Biochemist: How does an antibody grip a patch of helices and loops that mixes greasy side chains, charges and exposed backbone? Our target is a Lactobacillus carboxymuconolactone decarboxylase family protein.

Target: MSIKDEAQAAHANLLAKTDPEALERINHFAFDELQNDVDLPDRTKMLSTLAYLLGCQGLDEYKIMLPVALDNSVSPVGAKEVLYQAPDYLGLSRVLPFFKATNDILTARGIKLPLAG

Starting Fv: VH: EVQLQESGPSLVKPSQTLSLTCSVTGDSITSGYWSWIRKFPGNKLEYMGYIYDDGQTNYHPSLKSRISITRDTSKNQYYLQLNSVTTEDTATYYCARQPAQYWGQGTSVTVSS VL: DIVLTQSPATLSVTPGDSVSLSCRASQSILIMLHWYQQKSHESPRLLIKYRSWLLSGIPSRFSGSGSGTDFTLSINSVETEDFGMYFCQQSLEMPFTFGGGTKLEIK

The two are predicted to dock like this:
């Protein structure tokens, strides 16, 4: 499964009922035209996606994509590393909601905190 | 290509311990969620638990007192141990990686005296 | 525990019919819903992961939709090979849970 396919599926629900034509155009341009030819390891694509969502403060999309990332080569430690590097660039207040979301998702999936190592 | 294969006894007596092995080829069990799932007579599926990345486990609450999932990373195998079995533990046992694109073929276990 | 309720329990159709199978969660599971097919004497086969991501090798007549608590597996123009049991599974929160299944059978 390509990262394009995973991201495309995640976006379908947000707009499918309210803006179906816009969703189709977004998927065509973003996923078919631009992302389809990117040849990066799945882990790198998922980490980049989490970092982008953090940077643009896309908390709702981050909550959707983090469980997907964890299933696709991103370790709990790797996901936390994205957050650890962010306060210097974004400010702690912008990062804290993502720490909470990450901890909630890890705990819901049965991963104990604090992380070992 | 990832392949999983269950092995172990097909018959276990009540009160004994059921022990199963999942042998994995094509990927390392040190990454991801490696699970045991069982299917009861009557087509009910139960997710029993998993072992993941750093060896942590999580178990279905109803099984927590008698289940153990362990692994041997040098053999790329992980194991199910279910203590104090009863006839209600009769099921087909599968090993699988979450989300379960790759399943073992399943091993039928009967608990009977 | 998050309960997944599948309906109908049995769906009898003629090859060529289009069908929809429902899976409802007792609380939001975001998109963390997966669909499996299981034929007699076989291991479950993952058809769709994360609500709508069709696995390689699965025919395009299968599709998934929904979100949150209400999910649908659609099969356009059922073929004879499609008969069997269908299960949904959530993987947002432990214990991960399965639905009770829908049996798709020939009319």
């Amino acid at each position: 499964m390509s990262i394009k396919d995973e991201a495309q599926a995640a976006h379908a629900n947000l707009l499918a009922k309210t803006d179906p034509e816009a969703l189709e155009r977004i998927n065509h341009f973003a996923f078919d035209e631009l992302q389809n030819d990117v040849d990066l390891p799945d882990r790198t694509k998922m980490l980049s996606t989490l970092a982008y969502l953090l940077g643009c403060q896309g908390l709702d999309e981050y909550k959707i994509m983090l469980p997907v990332a964890l299933d696709n080569s991103v370790s709990p430690v790797g996901a936390k590393e994205v957050l650890y590097q962010a306060p210097d660039y974004l400010g702690l207040s912008r990062v804290l909601p993502f720490f909470k979301a990450t901890n909630d998702i890890l705990t819901a999936r049965g991963i104990k905190l604090p992380l070992a190592g | 290509e990832v392949q999983l294969q269950e092995s172990g006894p097909s018959l276990v007596k009540p009160s004994q311990t059921l022990s199963l092995t999942c042998s994995v080829t094509g990927d390392s069990i040190t990454s991801g969620y490696w699970s045991w799932i069982r299917k009861f007579p009557g087509n009910k599926l139960e997710y029993m638990g998993y072992i993941y990345d750093d060896g942590q486990t999580n178990y279905h609450p109803s099984l927590k007192s008698r289940i153990s999932i362990t692994r041997d990373t040098s053999k790329n195998q992980y194991y199910l141990q279910l203590n104090s079995v009863t006839t209600e533990d009769t099921a087909t046992y599968y090993c699988a990686r979450q989300p379960a694109q790759y399943w073992g073929q399943g091993t039928s276990v009967t608990v009977s005296s | 525990d998050i309960v997944l309720t599948q309906s109908p329990a049995t769906l009898s159709v003629t090859p060529g019919d289009s069908v929809s199978l429902s899976c409802r969660a007792s609380q939001s599971i975001l998109i963390m819903l997966h669909w499996y097919q299981q034929k007699s004497h076989e291991s479950p086969r993952l058809l769709i992961k994360y609500r709508s991501w069709l696995l390689s090798g699965i025919p395009s007549r299968f599709s998934g939709s929904g979100s949150g608590t209400d999910f649908t597996l659609s099969i356009n123009s059922v073929e004879t090979e499609d008969f069997g049991m269908y299960f949904c599974q959530q993987s947002l929160e432990m214990p991960f849970t399965f639905g009770g299944g829908t049996k798709l059978e020939i009319k």

Structural biologist: It has to cover the greasy parts while giving buried polar groups partners. All structures and binding outcomes here are computed, not measured. Numbering is sequential along each chain, and residues without VH or VL are the target's.

Biochemist: VH D53 grazes S75 and P76, VH R97 grazes D71, VL L54 M1, and VL F96 R109. Tell me what VH D53→E/VH R97→I/VL L54→W/VL F96→W does to affinity.

Structural biologist: Predicted affinity hardly moves. VH E53 and VL W96 stay marginal, the others lose touch, and VH Y52 leaves I111. These contacts probably contribute little.

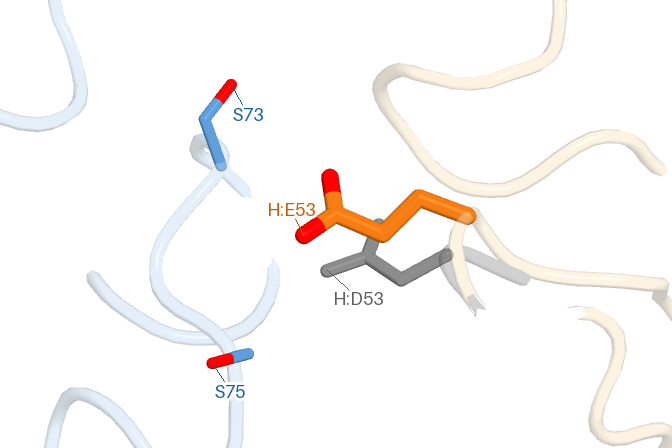
VH D53→E near S73 and S75, with the old binder overlaid on the new pose; old side chains are gray, new ones orange and target residues blue. In every panel, a dashed line is a polar contact in that particular model; some don't hold up in repeat predictions, and the text doesn't count them.

Biochemist: VL S91, in CDR-L3, hydrogen-bonds to R109 through its backbone. Is VL S91→N likely to strengthen binding?

Structural biologist: Yes, greatly, in the model, and it becomes the running best. Asparagine keeps that bond and adds one to D71. Its longer amide presumably reaches a carboxylate that serine cannot.

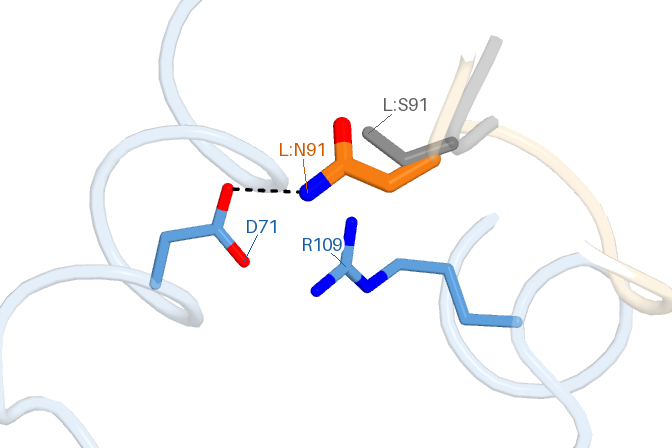
VL S91→N with D71 and R109.

Biochemist: VH Y33, in CDR-H1, rests against L70. Would VH Y33→G tighten or loosen the grip?

Structural biologist: Loosen it, by prediction. Glycine loses the contact and the pose shifts. VH S31 and VH Q98 gain hydrogen bonds, but apparently too little to offset deleting the side chain.

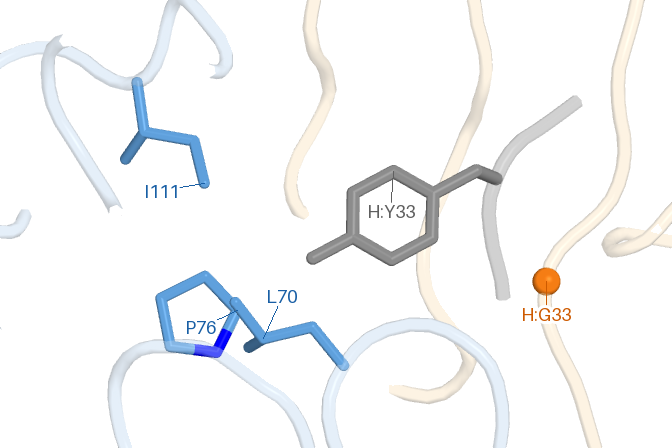
VH Y33→G with L70, P76 and I111.

Biochemist: VH P99, in CDR-H3, lies against D71, and VL R51 hydrogen-bonds to N13. Rank VH P99→K/VL R51→T against the running best.

Structural biologist: The running best is predicted to bind far more strongly. The lysine gains a salt bridge to E6 and a hydrogen bond to N72, while the threonine only touches N13. Losing proline's rigidity or arginine's bond may outweigh those gains.

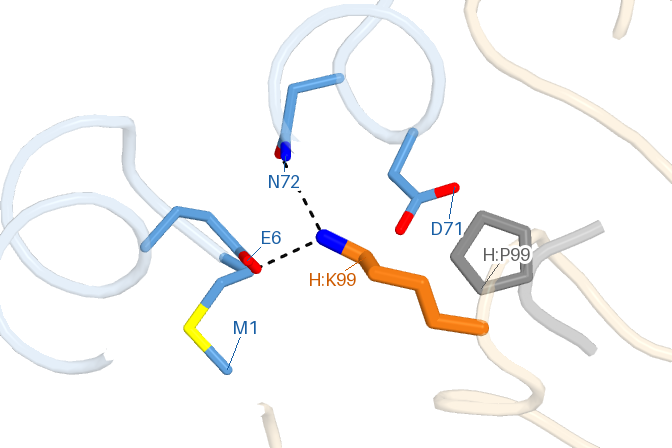
VH P99→K with M1, E6, D71 and N72.

Biochemist: Framework residue VL K49 forms a salt bridge with E6. Does VL K49→G bind less well?

Structural biologist: No, about as well, computationally. The bridge disappears and the pose shifts, so that ion pair seems dispensable.

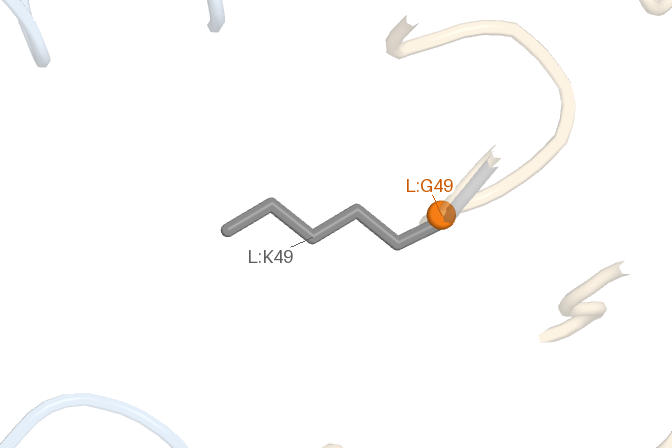
VL K49→G, with the old binder overlaid on the new pose and no target residue close enough to draw.

Biochemist: VH Y52 covers P76 and I111. VL M94 touches R109 and G110 and bonds backbone to backbone with A108. Is it true that VH Y52→L/VL M94→W would leave binding unaffected?

Structural biologist: Yes, essentially, the model says. Both replacements keep those contacts, and VH Q56 gains I111 and the K112 backbone. Leucine plausibly supplies enough nonpolar surface, and a backbone bond needs no particular side chain.

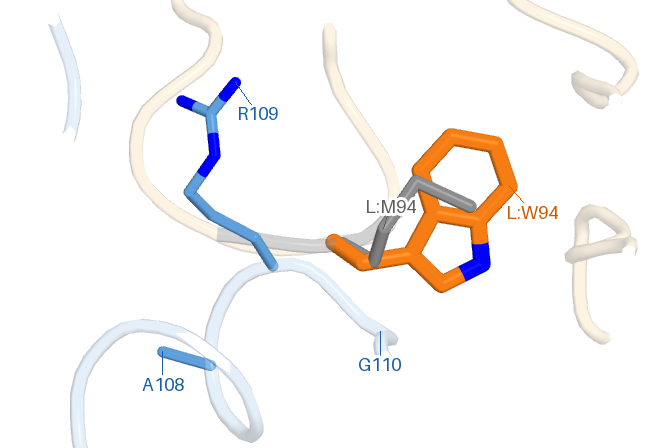
VL M94→W with A108, R109 and G110.

Biochemist: VL L30 brushes K63 and I64, and VH P99 meets D71. What does VH P99→N/VL L30→Y do to affinity?

Structural biologist: It lowers predicted affinity sharply. Neither new residue holds a steady contact, and the pose shifts. Lost proline packing or an ill-fitting tyrosine could be responsible.

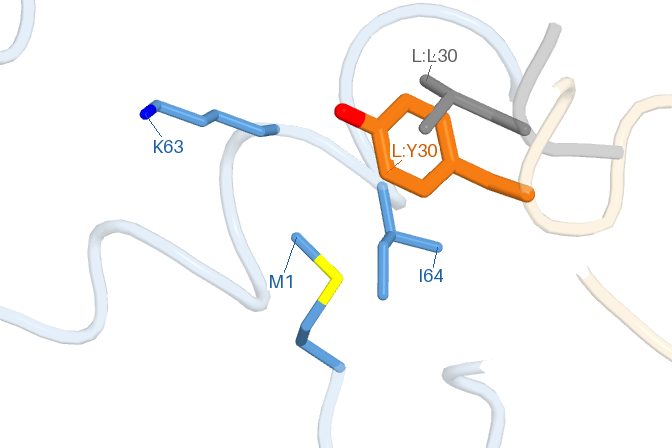
VL L30→Y with M1, K63 and I64.

Biochemist: In CDR-H2, VH T57 has no steady contact, while VH N58 touches G110 and hydrogen-bonds to its backbone. Is VH T57→D/VH N58→A likely to strengthen binding?

Structural biologist: Yes, it is predicted to, and this is the new running best. The aspartate grazes G110, and the alanine stays against it without the hydrogen bond. The contacts don't explain the gain or show which substitution earns it.

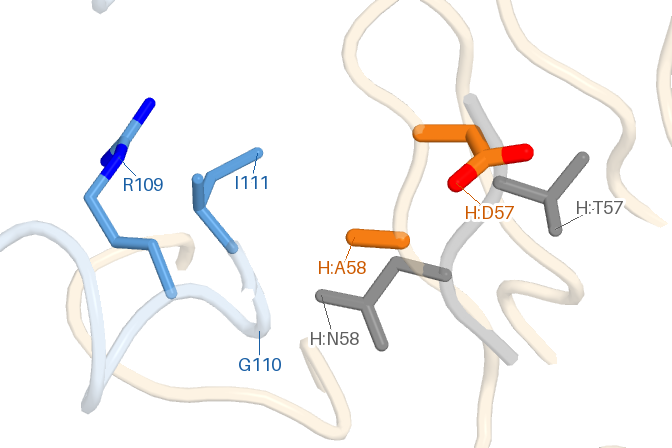
VH T57→D/VH N58→A with R109, G110 and I111.

Biochemist: VL M32 touches P67, VL Y50 covers V68 and bonds to D71 and N72, VL R51 bonds to N13, and VL M94 holds A108 and R109. Would VL M32→V/VL Y50→V/VL R51→V/VL M94→V tighten or loosen the grip?

Structural biologist: Loosen it greatly, in the prediction. Much packing survives, but valine cannot make the tyrosine's or arginine's hydrogen bonds. That loss is a likely cause, although VL H34 and VL K49 pick up D71 and N72.

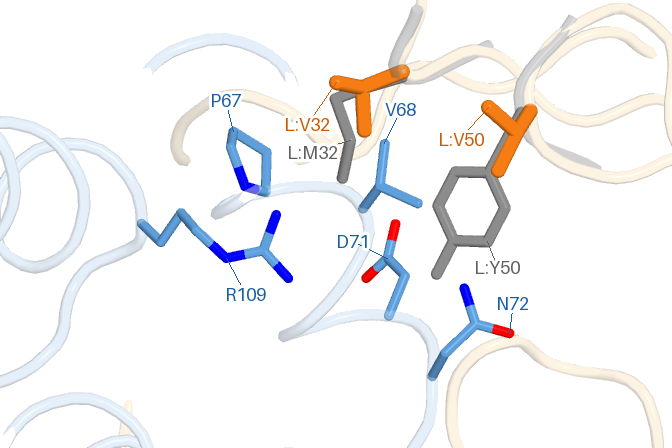
VL M32→V/VL Y50→V with P67, V68, D71 and N72, the old binder overlaid on the new pose.

Biochemist: Rank VL M32→F, at that P67 contact in CDR-L1, against the running best.

Structural biologist: They look equivalent in the model. The ring adds I64, but VL I31 loses it, VL L92 leaves P67, and VL Y50 drops its N72 bond. Gains and losses seem to cancel.

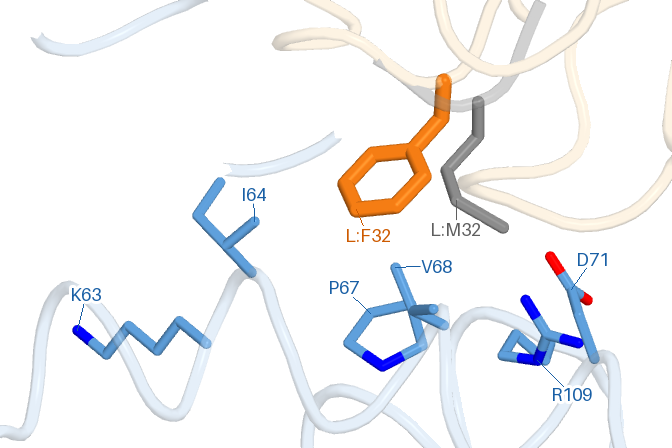
VL M32→F with I64, P67 and V68.

Biochemist: VL N91 bonds to D71 and R109, and VL M94 holds A108 and R109. Does VL N91→Y/VL M94→I bind less well?

Structural biologist: Yes, less well, as modelled. The backbone bonds persist, but the tyrosine leans on D71 without hydrogen-bonding, and the pose shifts. Since isoleucine keeps methionine's contacts, I suspect the lost amide.

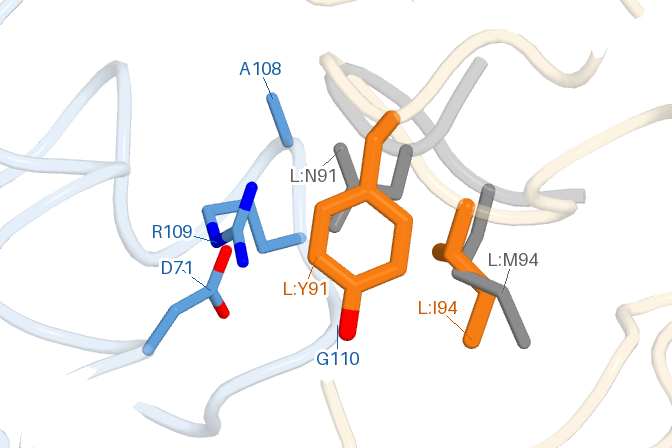
VL N91→Y/VL M94→I with D71, A108 and R109, the old binder overlaid on the new pose.

Biochemist: VH Q56 skims I111 and L115. Is it true that VH Q56→N would leave binding unaffected?

Structural biologist: Yes, predicted binding is about the same. The shorter amide loses contacts that were probably too faint to matter.

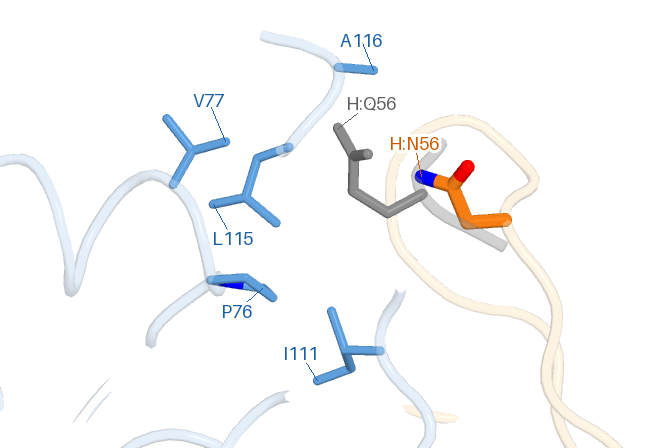
VH Q56→N with I111, L115 and A116.

Biochemist: VH Y33 and VH P99 now both lie against D71, VH A100 has no steady partner, and VL E93 touches A108. Tell me what VH Y33→D/VH P99→G/VH A100→L/VL E93→M does to affinity.

Structural biologist: It leaves computed affinity roughly unchanged. The aspartate puts like charge near D71, the glycine only grazes D71, the leucine stays clear and the methionine keeps A108. The contacts don't explain this tolerance, but proline is evidently not indispensable.

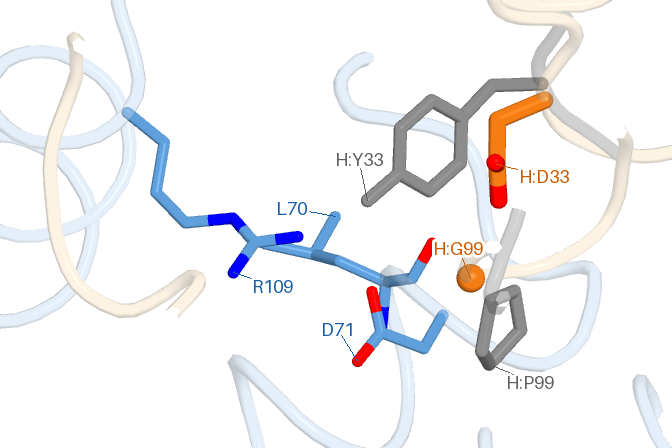
VH Y33→D/VH P99→G with L70, D71 and R109.

Biochemist: Besides those D71 contacts, VH Y52 touches P76, and VH Q56 skims I111 and L115. Is VH Y33→R/VH Y52→L/VH Q56→V/VH P99→N likely to strengthen binding?

Structural biologist: No, the prediction is weaker binding. The leucine, valine and asparagine meet P76, I111 and D71 respectively. The arginine forms a salt bridge with D71 but sits near R109, and the pose shifts. Repulsion may contribute, though no substitution is isolated.

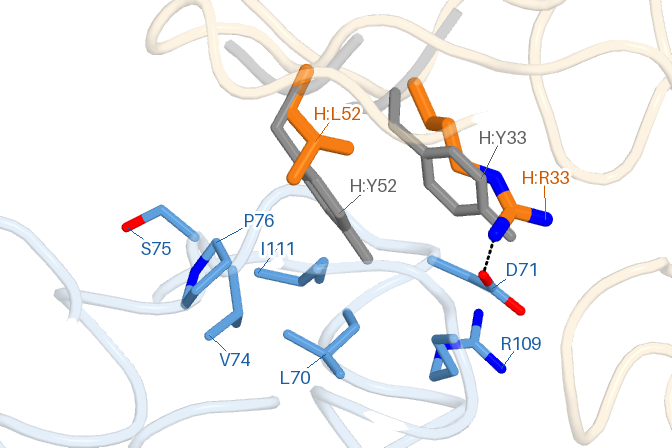
VH Y33→R/VH Y52→L with D71, P76 and R109.

Biochemist: VH Y33 meets D71, VH Q98 brushes it, VH Q56 skims I111 and L115, and VH A100 stays clear. Would VH Y33→M/VH Q56→N/VH Q98→T/VH A100→P tighten or loosen the grip?

Structural biologist: Tighten it, the model says, making this the running best. VH N56 nestles against I111, L115 and A116, bonding to the A116 backbone. VH T98 meets D71, VH M33 grazes L70, D71 and R109, and VH P100 makes no steady contact. VH Q56→N alone was neutral, so its new fit probably depends on the accompanying substitutions.

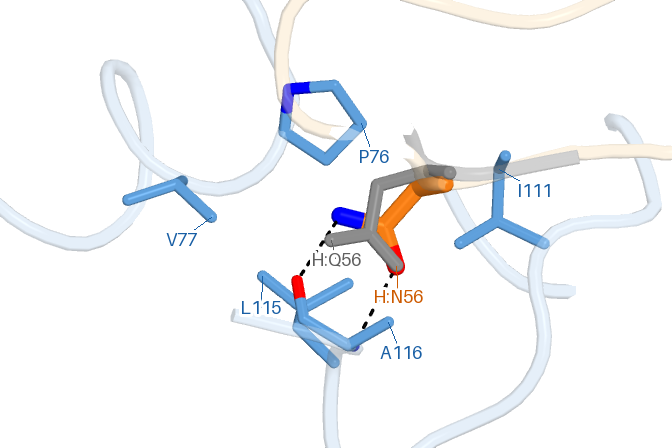
VH Q56→N with I111, L115 and A116.

Biochemist: VL W53, in CDR-L2, has no lasting contact by now. Rank VL W53→I against the running best.

Structural biologist: Neither is predicted to be stronger. Isoleucine also stays clear, presumably leaving the interface much as it was.

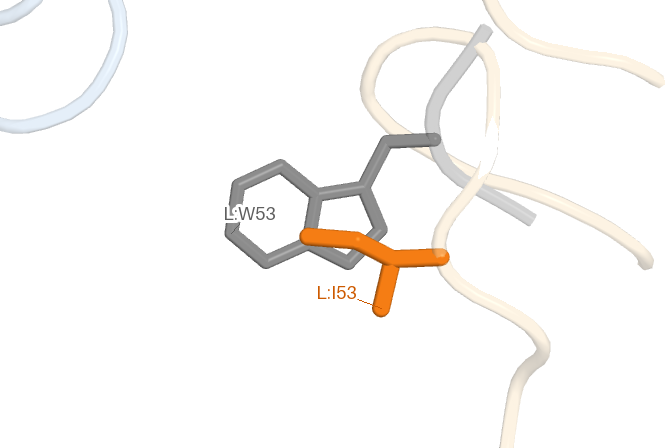
VL W53→I, with no target residue close enough to draw.

Biochemist: Which design is best overall?

Structural biologist: The one carrying VH Y33→M/VH Q56→N/VH T57→D/VH N58→A/VH Q98→T/VH A100→P/VL S91→N. It is predicted to bind far better than the start, with a confidently modelled interface.

Final Fv: VH: EVQLQESGPSLVKPSQTLSLTCSVTGDSITSGMWSWIRKFPGNKLEYMGYIYDDGNDAYHPSLKSRISITRDTSKNQYYLQLNSVTTEDTATYYCARTPPQYWGQGTSVTVSS VL: DIVLTQSPATLSVTPGDSVSLSCRASQSILIMLHWYQQKSHESPRLLIKYRSWLLSGIPSRFSGSGSGTDFTLSINSVETEDFGMYFCQQNLEMPFTFGGGTKLEIK

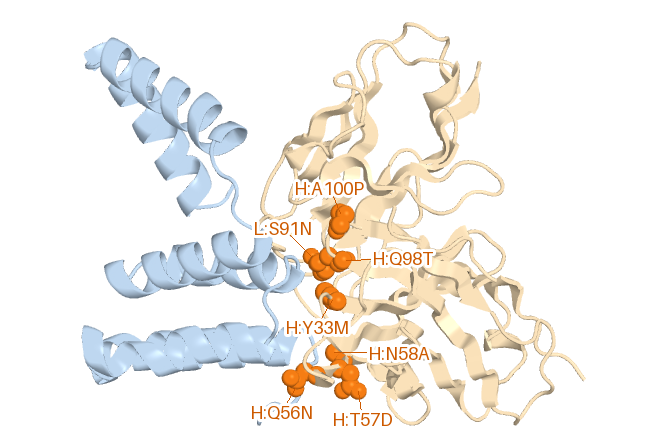
The final complex, with target pale blue, binder pale orange and side chains that differ from the start as orange spheres.

Biochemist: So what does this target want?

Structural biologist: The predictions favor neutral hydrogen-bonding partners for D71: an amide at VL 91, the clearest single gain, and tyrosine at VL 50, which also reaches N72. They favor nonpolar cover for I64 and P67 from VL 30 to 32, and for P76 and I111 from VH 52. Target backbone supplies further anchors: A108 for the VL 94 backbone, which tolerates different hydrophobic side chains, R109 for VH Y50, V77 for VH D54, and A116 for VH N56 in the final combination.

They disfavor glycine at VH 33 and, less certainly because other substitutions came along, lysine or asparagine at VH 99, tyrosine at VL 91, and stripping the polar groups from VL 50 and 51. An added salt bridge alone is no reason to expect a tighter grip.